Q: The target is a probable oligoribonuclease from Rhabditomorpha.

Target sequence: MSQLAAREQRLVWIDCEMTGLNHEKQTLVEIATIVTDRDLNIVAEGPDIVIHQSEAVLRNMESWSRETFTENGLLKRIRESNISMHEAEDMVLKFLEKETVKGKCPLAGNSVHMDRRFISKYMPHLDKHLHYRIVDVSTVKELASRWFPDEYARAPSKKGTHRALDDIRESIEELRYYRSAIFRQSSDADNV

Starting minibinder: DDELKAALRRLFERNRATLERLAREGNEGAQQAIFQYDKRFGSGSPRTRKLRRLIRRTVRAAQ

Structure prediction before any mutation:
Amino acid sequence: MSQLAAREQRLVWIDCEMTGLNHEKQTLVEIATIVTDRDLNIVAEGPDIVIHQSEAVLRNMESWSRETFTENGLLKRIRESNISMHEAEDMVLKFLEKETVKGKCPLAGNSVHMDRRFISKYMPHLDKHLHYRIVDVSTVKELASRWFPDEYARAPSKKGTHRALDDIRESIEELRYYRSAIFRQSSDADNV
Amino acid sequence: DDELKAALRRLFERNRATLERLAREGNEGAQQAIFQYDKRFGSGSPRTRKLRRLIRRTVRAAQ
Repeated sequence: MSQLAAREQRLVWIDCEMTGLNHEKQTLVEIATIVTDRDLNIVAEGPDIVIHQSEAVLRNMESWSRETFTENGLLKRIRESNISMHEAEDMVLKFLEKETVKGKCPLAGNSVHMDRRFISKYMPHLDKHLHYRIVDVSTVKELASRWFPDEYARAPSKKGTHRALDDIRESIEELRYYRSAIFRQSSDADNV
Repeated sequence: DDELKAALRRLFERNRATLERLAREGNEGAQQAIFQYDKRFGSGSPRTRKLRRLIRRTVRAAQ
């Protein structure tokens, strides 16, 4: 496979924190990015950016988000941040332009359709840089729970820190687990 | 840790129909509970405990 063709097969892993789940009323407050190759090896770790929001925006936060961000210290960091939404998008794009082919690499993560909805609204240039398809580990998990219940039950517990980059690493590890546990390996299919 | 994960699964599945109904009706707690369960199930104990608390509180408030 050529170097260009290999780069087109990379995945862009993103985890966002939001003030709530309704992209019509709520917004992004953190974005973190990691790029993997097609085999889920980390190629590069991108920035973890806390985005400033006004007190007016923060008052419209869902109670879950307010409780969570207060408890984990993110709310203080949001208030103290000097990074705007536009600046955060530019930082992520600079990272991705080095590591991915524009328009070719899918967005990956857990329940990442929700992240995509907020990215599409608030970071349209980032949205256009990503391929239109997603790789959603939560979809694989849903199928595993139905078709491979033992492997689903045996999935390793995660450490569960509270930072977006760590959450991305855990999503990558989760997909690695399911690849090994429930996807046929071309060379290993007969060894099961 | 695996016991806490299993307890969360049991709690969520026992209440799935109620949470899904409440979410369709616009209940923010139910929408968040479903999203966090789908996105973060298998996360560490602090997040699992917090999610169980959200589920219980959401269902209790709807009774």

A: All structures and changes in binding described here are computed, not measured.

Q: With the starting design as the template, what does K5N/E28D/F35I do?

A: It gives a far poorer predicted binder. The shorter N5 loses lysine's hydrogen bond to the backbone of target A155, and D28 stops packing against target E62 while keeping a like charge beside it. I35 still meets target L21 and M114, though with less surface than a ring offers. The blame cannot be pinned on one mutation.

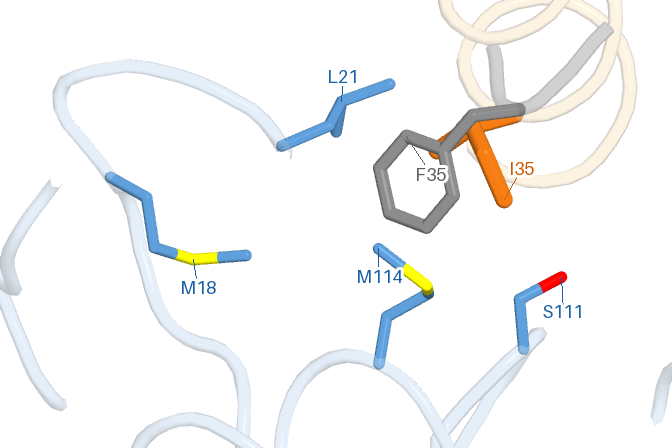
F35I near target M18, L21, S111 and M114, with the old side chain gray, the new one orange and target residues blue. Here and below, any dashes link polar atoms that lie close in one sampled model; the text follows the consensus of the predictions, so the two can differ.

Q: What about F41T/G42N/R47E?

A: This variant is a poorer predicted binder. In the binder's loop, T41 gives up phenylalanine's packing on target Y152 and its backbone hydrogen bond to K141, while N42 keeps the backbone bond to target K158. In helix 3, E47 finds target H162, but reversing the charge costs the salt bridge to target D167.

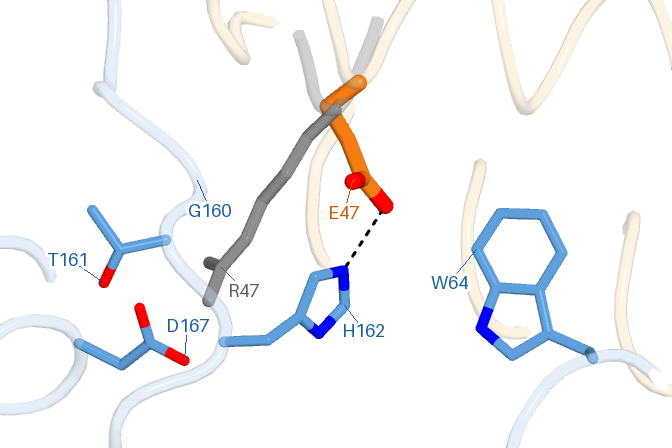
R47E near target T161, H162 and D167.

Q: And Q31Y/Q36E/G42S?

A: The result is a far poorer predicted binder, even though Y31 now rests against target L21 and E36 adds a hydrogen bond to target W64. S42 loses the backbone bond that glycine makes with target K158. The loop may need glycine's flexibility, though three simultaneous mutations leave that uncertain.

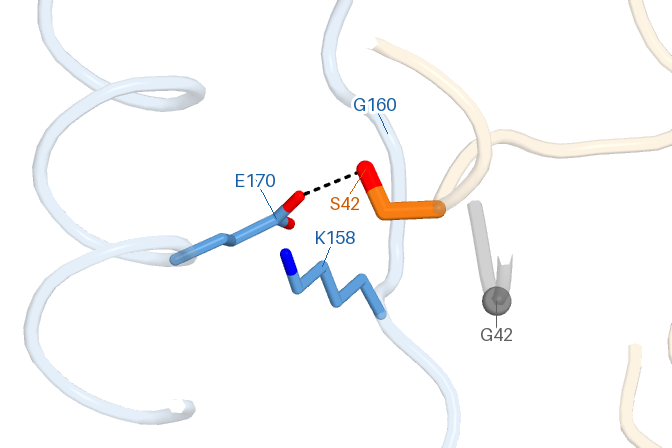
G42S near target K158, G160 and E170.

Q: How does Q36M/K39L/L54F fare?

A: It is a far poorer predicted binder, with no reliable placement on the target. The template's Q36 and L54 lie against target W64, and its K39 forms salt bridges with target D15 and D115. Putting leucine into that acidic site is a plausible cause.

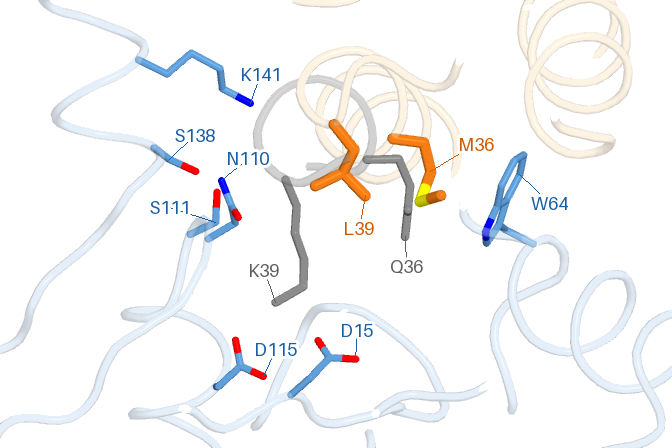
K39L and Q36M near target D15, W64, N110 and D115.

Q: What happens with R9W/D38W/R40D?

A: Predicted binding is about the same, so the template stays. In helix 1, W9 extends arginine's contact with target Y152 to P149 and A153. In helix 2, W38 removes a negative charge beside target E142 and packs against K141, E142, S145 and Y152. D40, however, forfeits arginine's salt bridges to target D15, E17 and D167. The gains and losses may cancel.

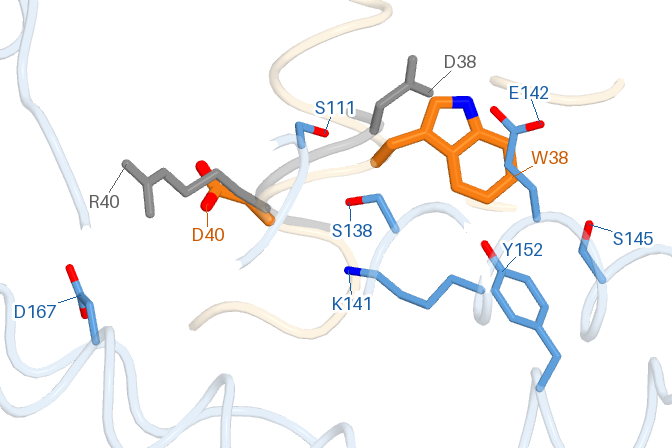
D38W and R40D near target K141, E142, S145, Y152 and D167.

Q: What comes of D1V/R40K/R47A?

A: A far poorer predicted binder. Position 1 only grazes the target either way. K40 keeps just the target D167 salt bridge, probably because lysine cannot span several carboxylates as arginine's broad tip can. A47 loses both its own bridge to D167 and a hydrogen bond to the backbone of target T161.

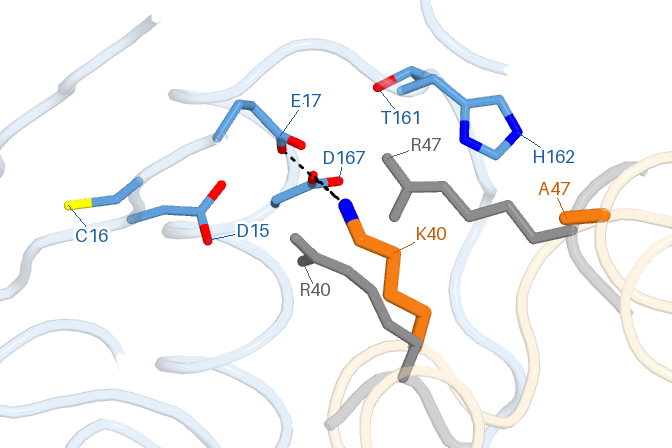
R40K and R47A near target D15, E17, T161 and D167.

Q: What is the outcome for Q32K/F35Q/L54E?

A: This one is a far poorer predicted binder, and no dependable complex emerges. The template's Q32, F35 and L54 together cover target L21, W64 and M114, with Q32 also hydrogen bonding to target E62. Charged or more polar replacements likely suit that hydrophobic surface badly.

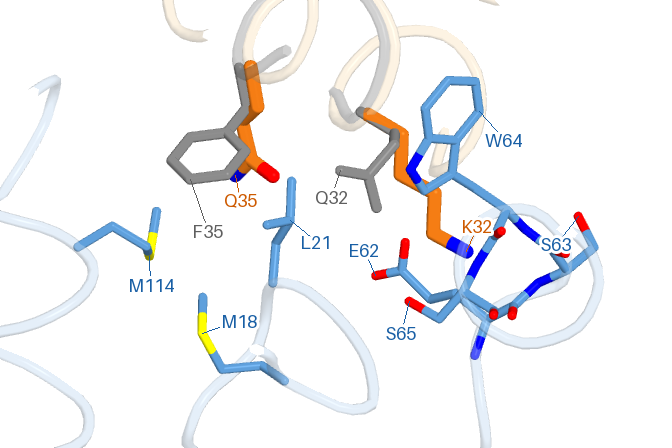
Q32K and F35Q near target L21, E62, W64 and M114, with the variant laid onto the template's pose.

Q: And R9K/Q31K/G44K?

A: These mutations make a far poorer predicted binder. K9 still packs on target Y152, K31 remains at the edge of target L21, and K44 gains contact with target G160. Binder K39 loses its packing on target S111, but the contacts do not explain so large a drop.

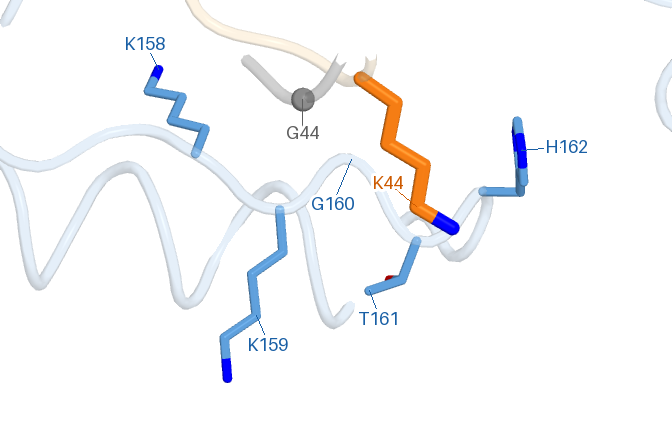
G44K near target K158, K159 and G160.

Q: What does D2Y/R9W/D38W do?

A: It is a better predicted binder and becomes the template. Y2 loses aspartate's hydrogen bond to target S157, and W9 lies on target Y152. W38 keeps the backbone bonds to target S138 and K141 while covering K141, E142, S145 and Y152. Binder Y37 gains a hydrogen bond to target Y152, although K39 loses its bridge to target D115. Compared with R9W/D38W/R40D, this suggests the tryptophans pay off when R40 is kept, though Y2 may contribute.

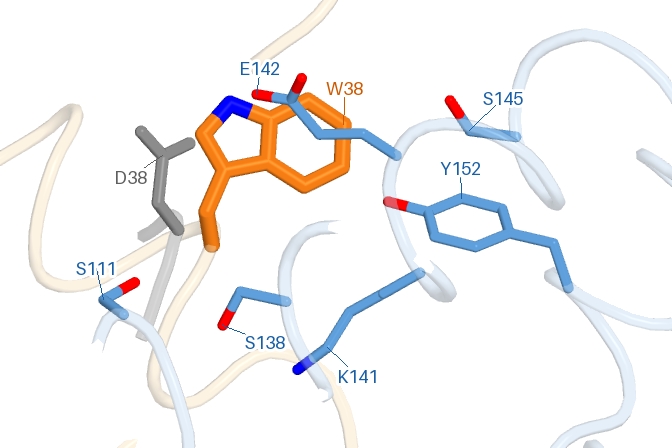
D38W near target S138, K141, E142, S145 and Y152.

Q: On that template, what about E28H/K39Q/R40H?

A: The variant is a far poorer predicted binder, with no trustworthy pose. H28 removes a like charge near target E62, but Q39 and H40 replace the positive side chains that pair with target D15, E17 and D167. Losing both charges probably leaves that acidic cluster poorly matched.

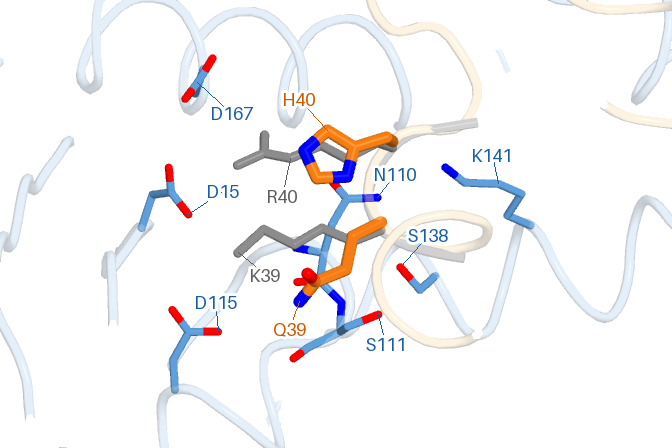
K39Q and R40H near target D15, D115 and D167, with the variant overlaid on the template's pose.

Q: How about K5R alone?

A: That yields a better predicted binder, and R5 is carried forward. Like lysine, it hydrogen bonds to the backbone of target A153 and A155. Arginine's several donors may suit those carbonyls better, but no new contact accounts for the gain.

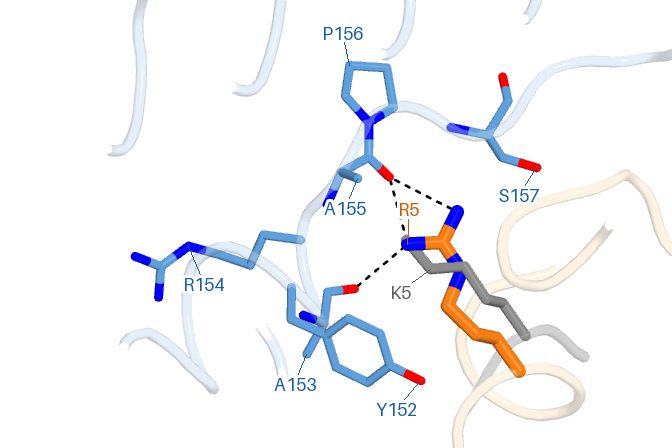
K5R near target A153, R154 and A155.

Q: And F35Y/P46S/L51I?

A: It is a better predicted binder, so all three mutations enter the template. Y35 packs on target L21, S111 and M114 just as phenylalanine does. Position 46 has no lasting target contact before or after, and position 51 only brushes target W64. The contacts reveal neither why it improves nor which mutation is responsible.

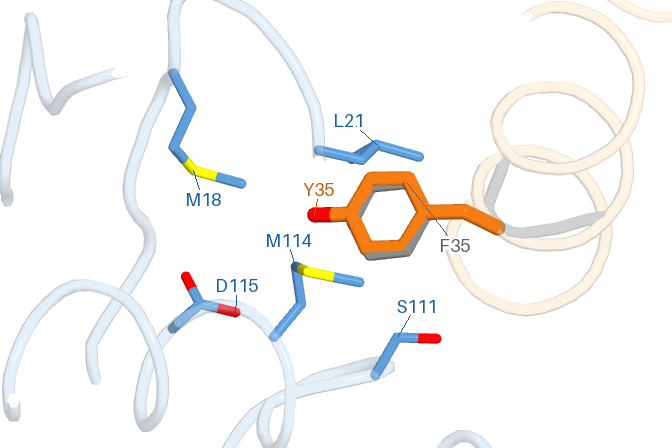
F35Y near target L21, S111 and M114.

Q: What follows from R5V/W9F/Y37W?

A: A far poorer predicted binder. Valine's side chain cannot donate hydrogen bonds, so the links to the backbone of target A153 and A155 disappear. The smaller F9 keeps target Y152 but loses P149 and A153, while W37 preserves the hydrogen bond to Y152. Helix 1's reduced hold is the likely cost.

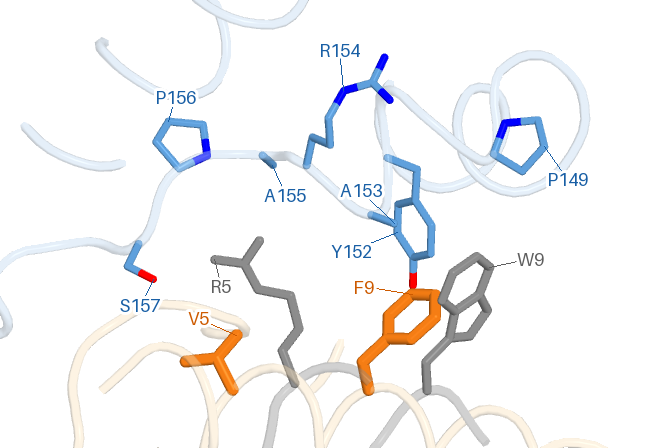
R5V and W9F near target P149, Y152, A153 and A155.

Q: How does Y2E/Y37R/G42M compare?

A: It comes out a far poorer predicted binder, with no convincing fit to the target. In this template Y2 packs on target R154 and hydrogen bonds to A155 and S157, Y37 bonds to target Y152, and G42 pairs with the backbone of target K158. Any of these could be disrupted, and methionine may crowd the loop.

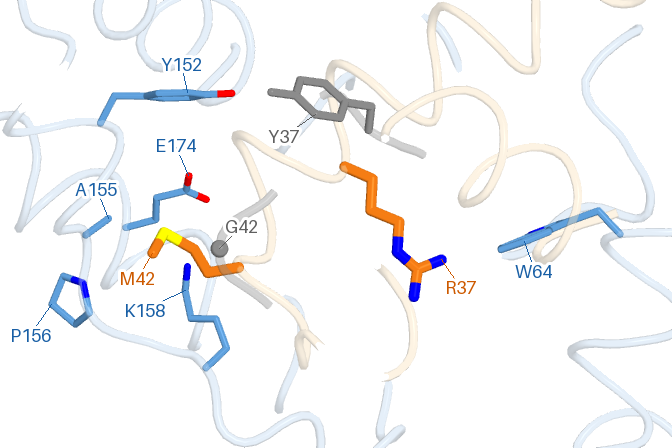
G42M and Y37R near target Y152, P156 and K158, with the variant superimposed on the template's pose.

Q: What about G42A/R47Q/K50N?

A: This is a poorer predicted binder. A42 retains the backbone bond to target K158, but Q47 loses the salt bridge to target D167. The short, neutral N50 gives up lysine's packing on target W64, hydrogen bond to T68 and salt bridge to E71. Helix 3 appears to benefit from long, positive side chains.

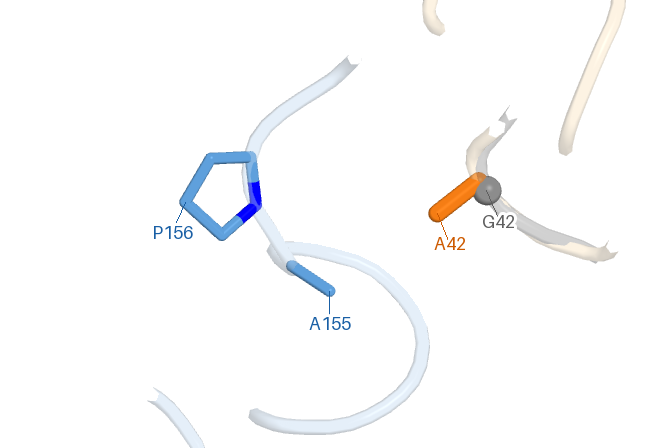
G42A near target A155 and P156.

Q: What does W38H do?

A: It makes a poorer predicted binder. Histidine keeps the backbone bonds to target S138 and K141 and hydrogen bonds to E142, but loses tryptophan's packing on K141, E142, S145 and Y152. Binder W9 also loses its target contacts, suggesting that W38 supports it.

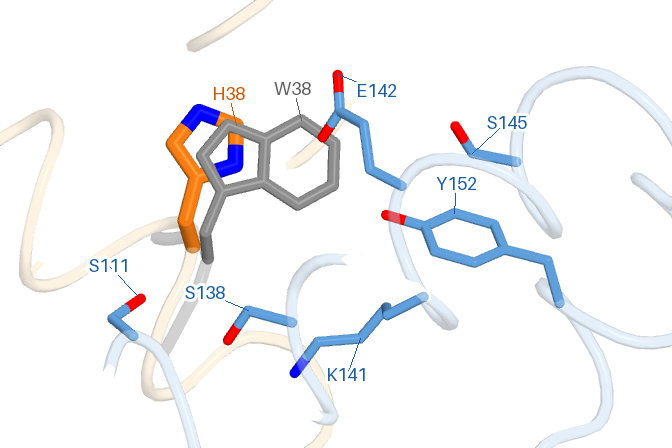
W38H near target K141, E142, S145 and Y152.

Q: And W38L?

A: Leucine also gives a poorer predicted binder. The backbone bonds survive, but the same packing on the target vanishes. Together, the two single mutations imply that neither a small ring nor hydrophobicity alone replaces tryptophan's broad face.

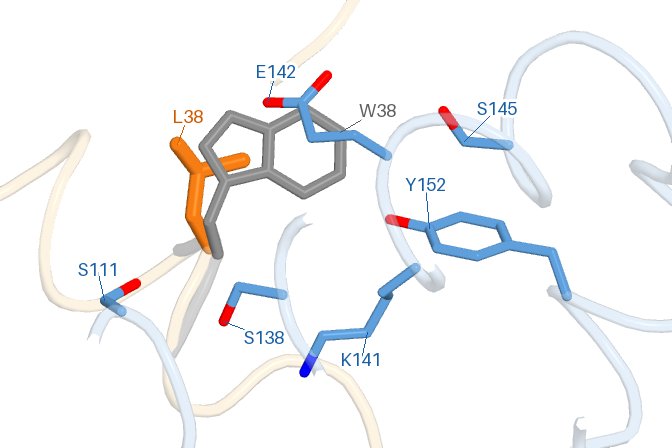
W38L near target K141, E142, S145 and Y152.

Q: Which design is best overall?

A: The template carrying D2Y/K5R/R9W/F35Y/D38W/P46S/L51I, a far better predicted binder than the start, with a confidently modelled interface.

Final sequence: DYELRAALWRLFERNRATLERLAREGNEGAQQAIYQYWKRFGSGSSRTRKIRRLIRRTVRAAQ

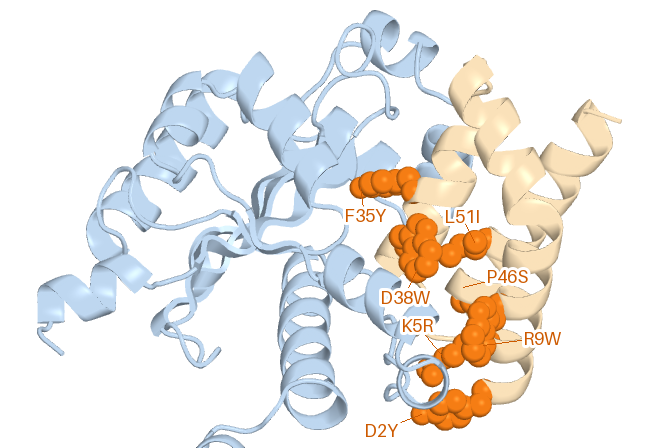
The whole final complex, with the target pale blue, the binder pale orange and side chains that differ from the start as orange spheres.

Q: What does this target want from a binder?

A: The predictions favor tryptophan at binder position 38, against target K141, E142, S145 and Y152, and arginine at 5, facing the backbone of target A153 and A155. Single mutations support both. The remaining preferences are inferred from combined mutations.

Aromatic binder residues Y2, W9, Y37 and F41 suit the target stretch from P149 to S157. Positive K39, R40 and R47 match target D15, E17 and D167, while K50 pairs with target E71. An aromatic ring at binder 35, along with Q32, Q36 and L54, covers target L21, W64 and M114. Glycine is the safest choice at binder 42, beside target K158.

The predictions argue against removing positive charge opposite the acidic cluster, adding charge over the hydrophobic surface, enlarging the loop glycines, or shrinking the side chains at binder positions 5, 9 and 38.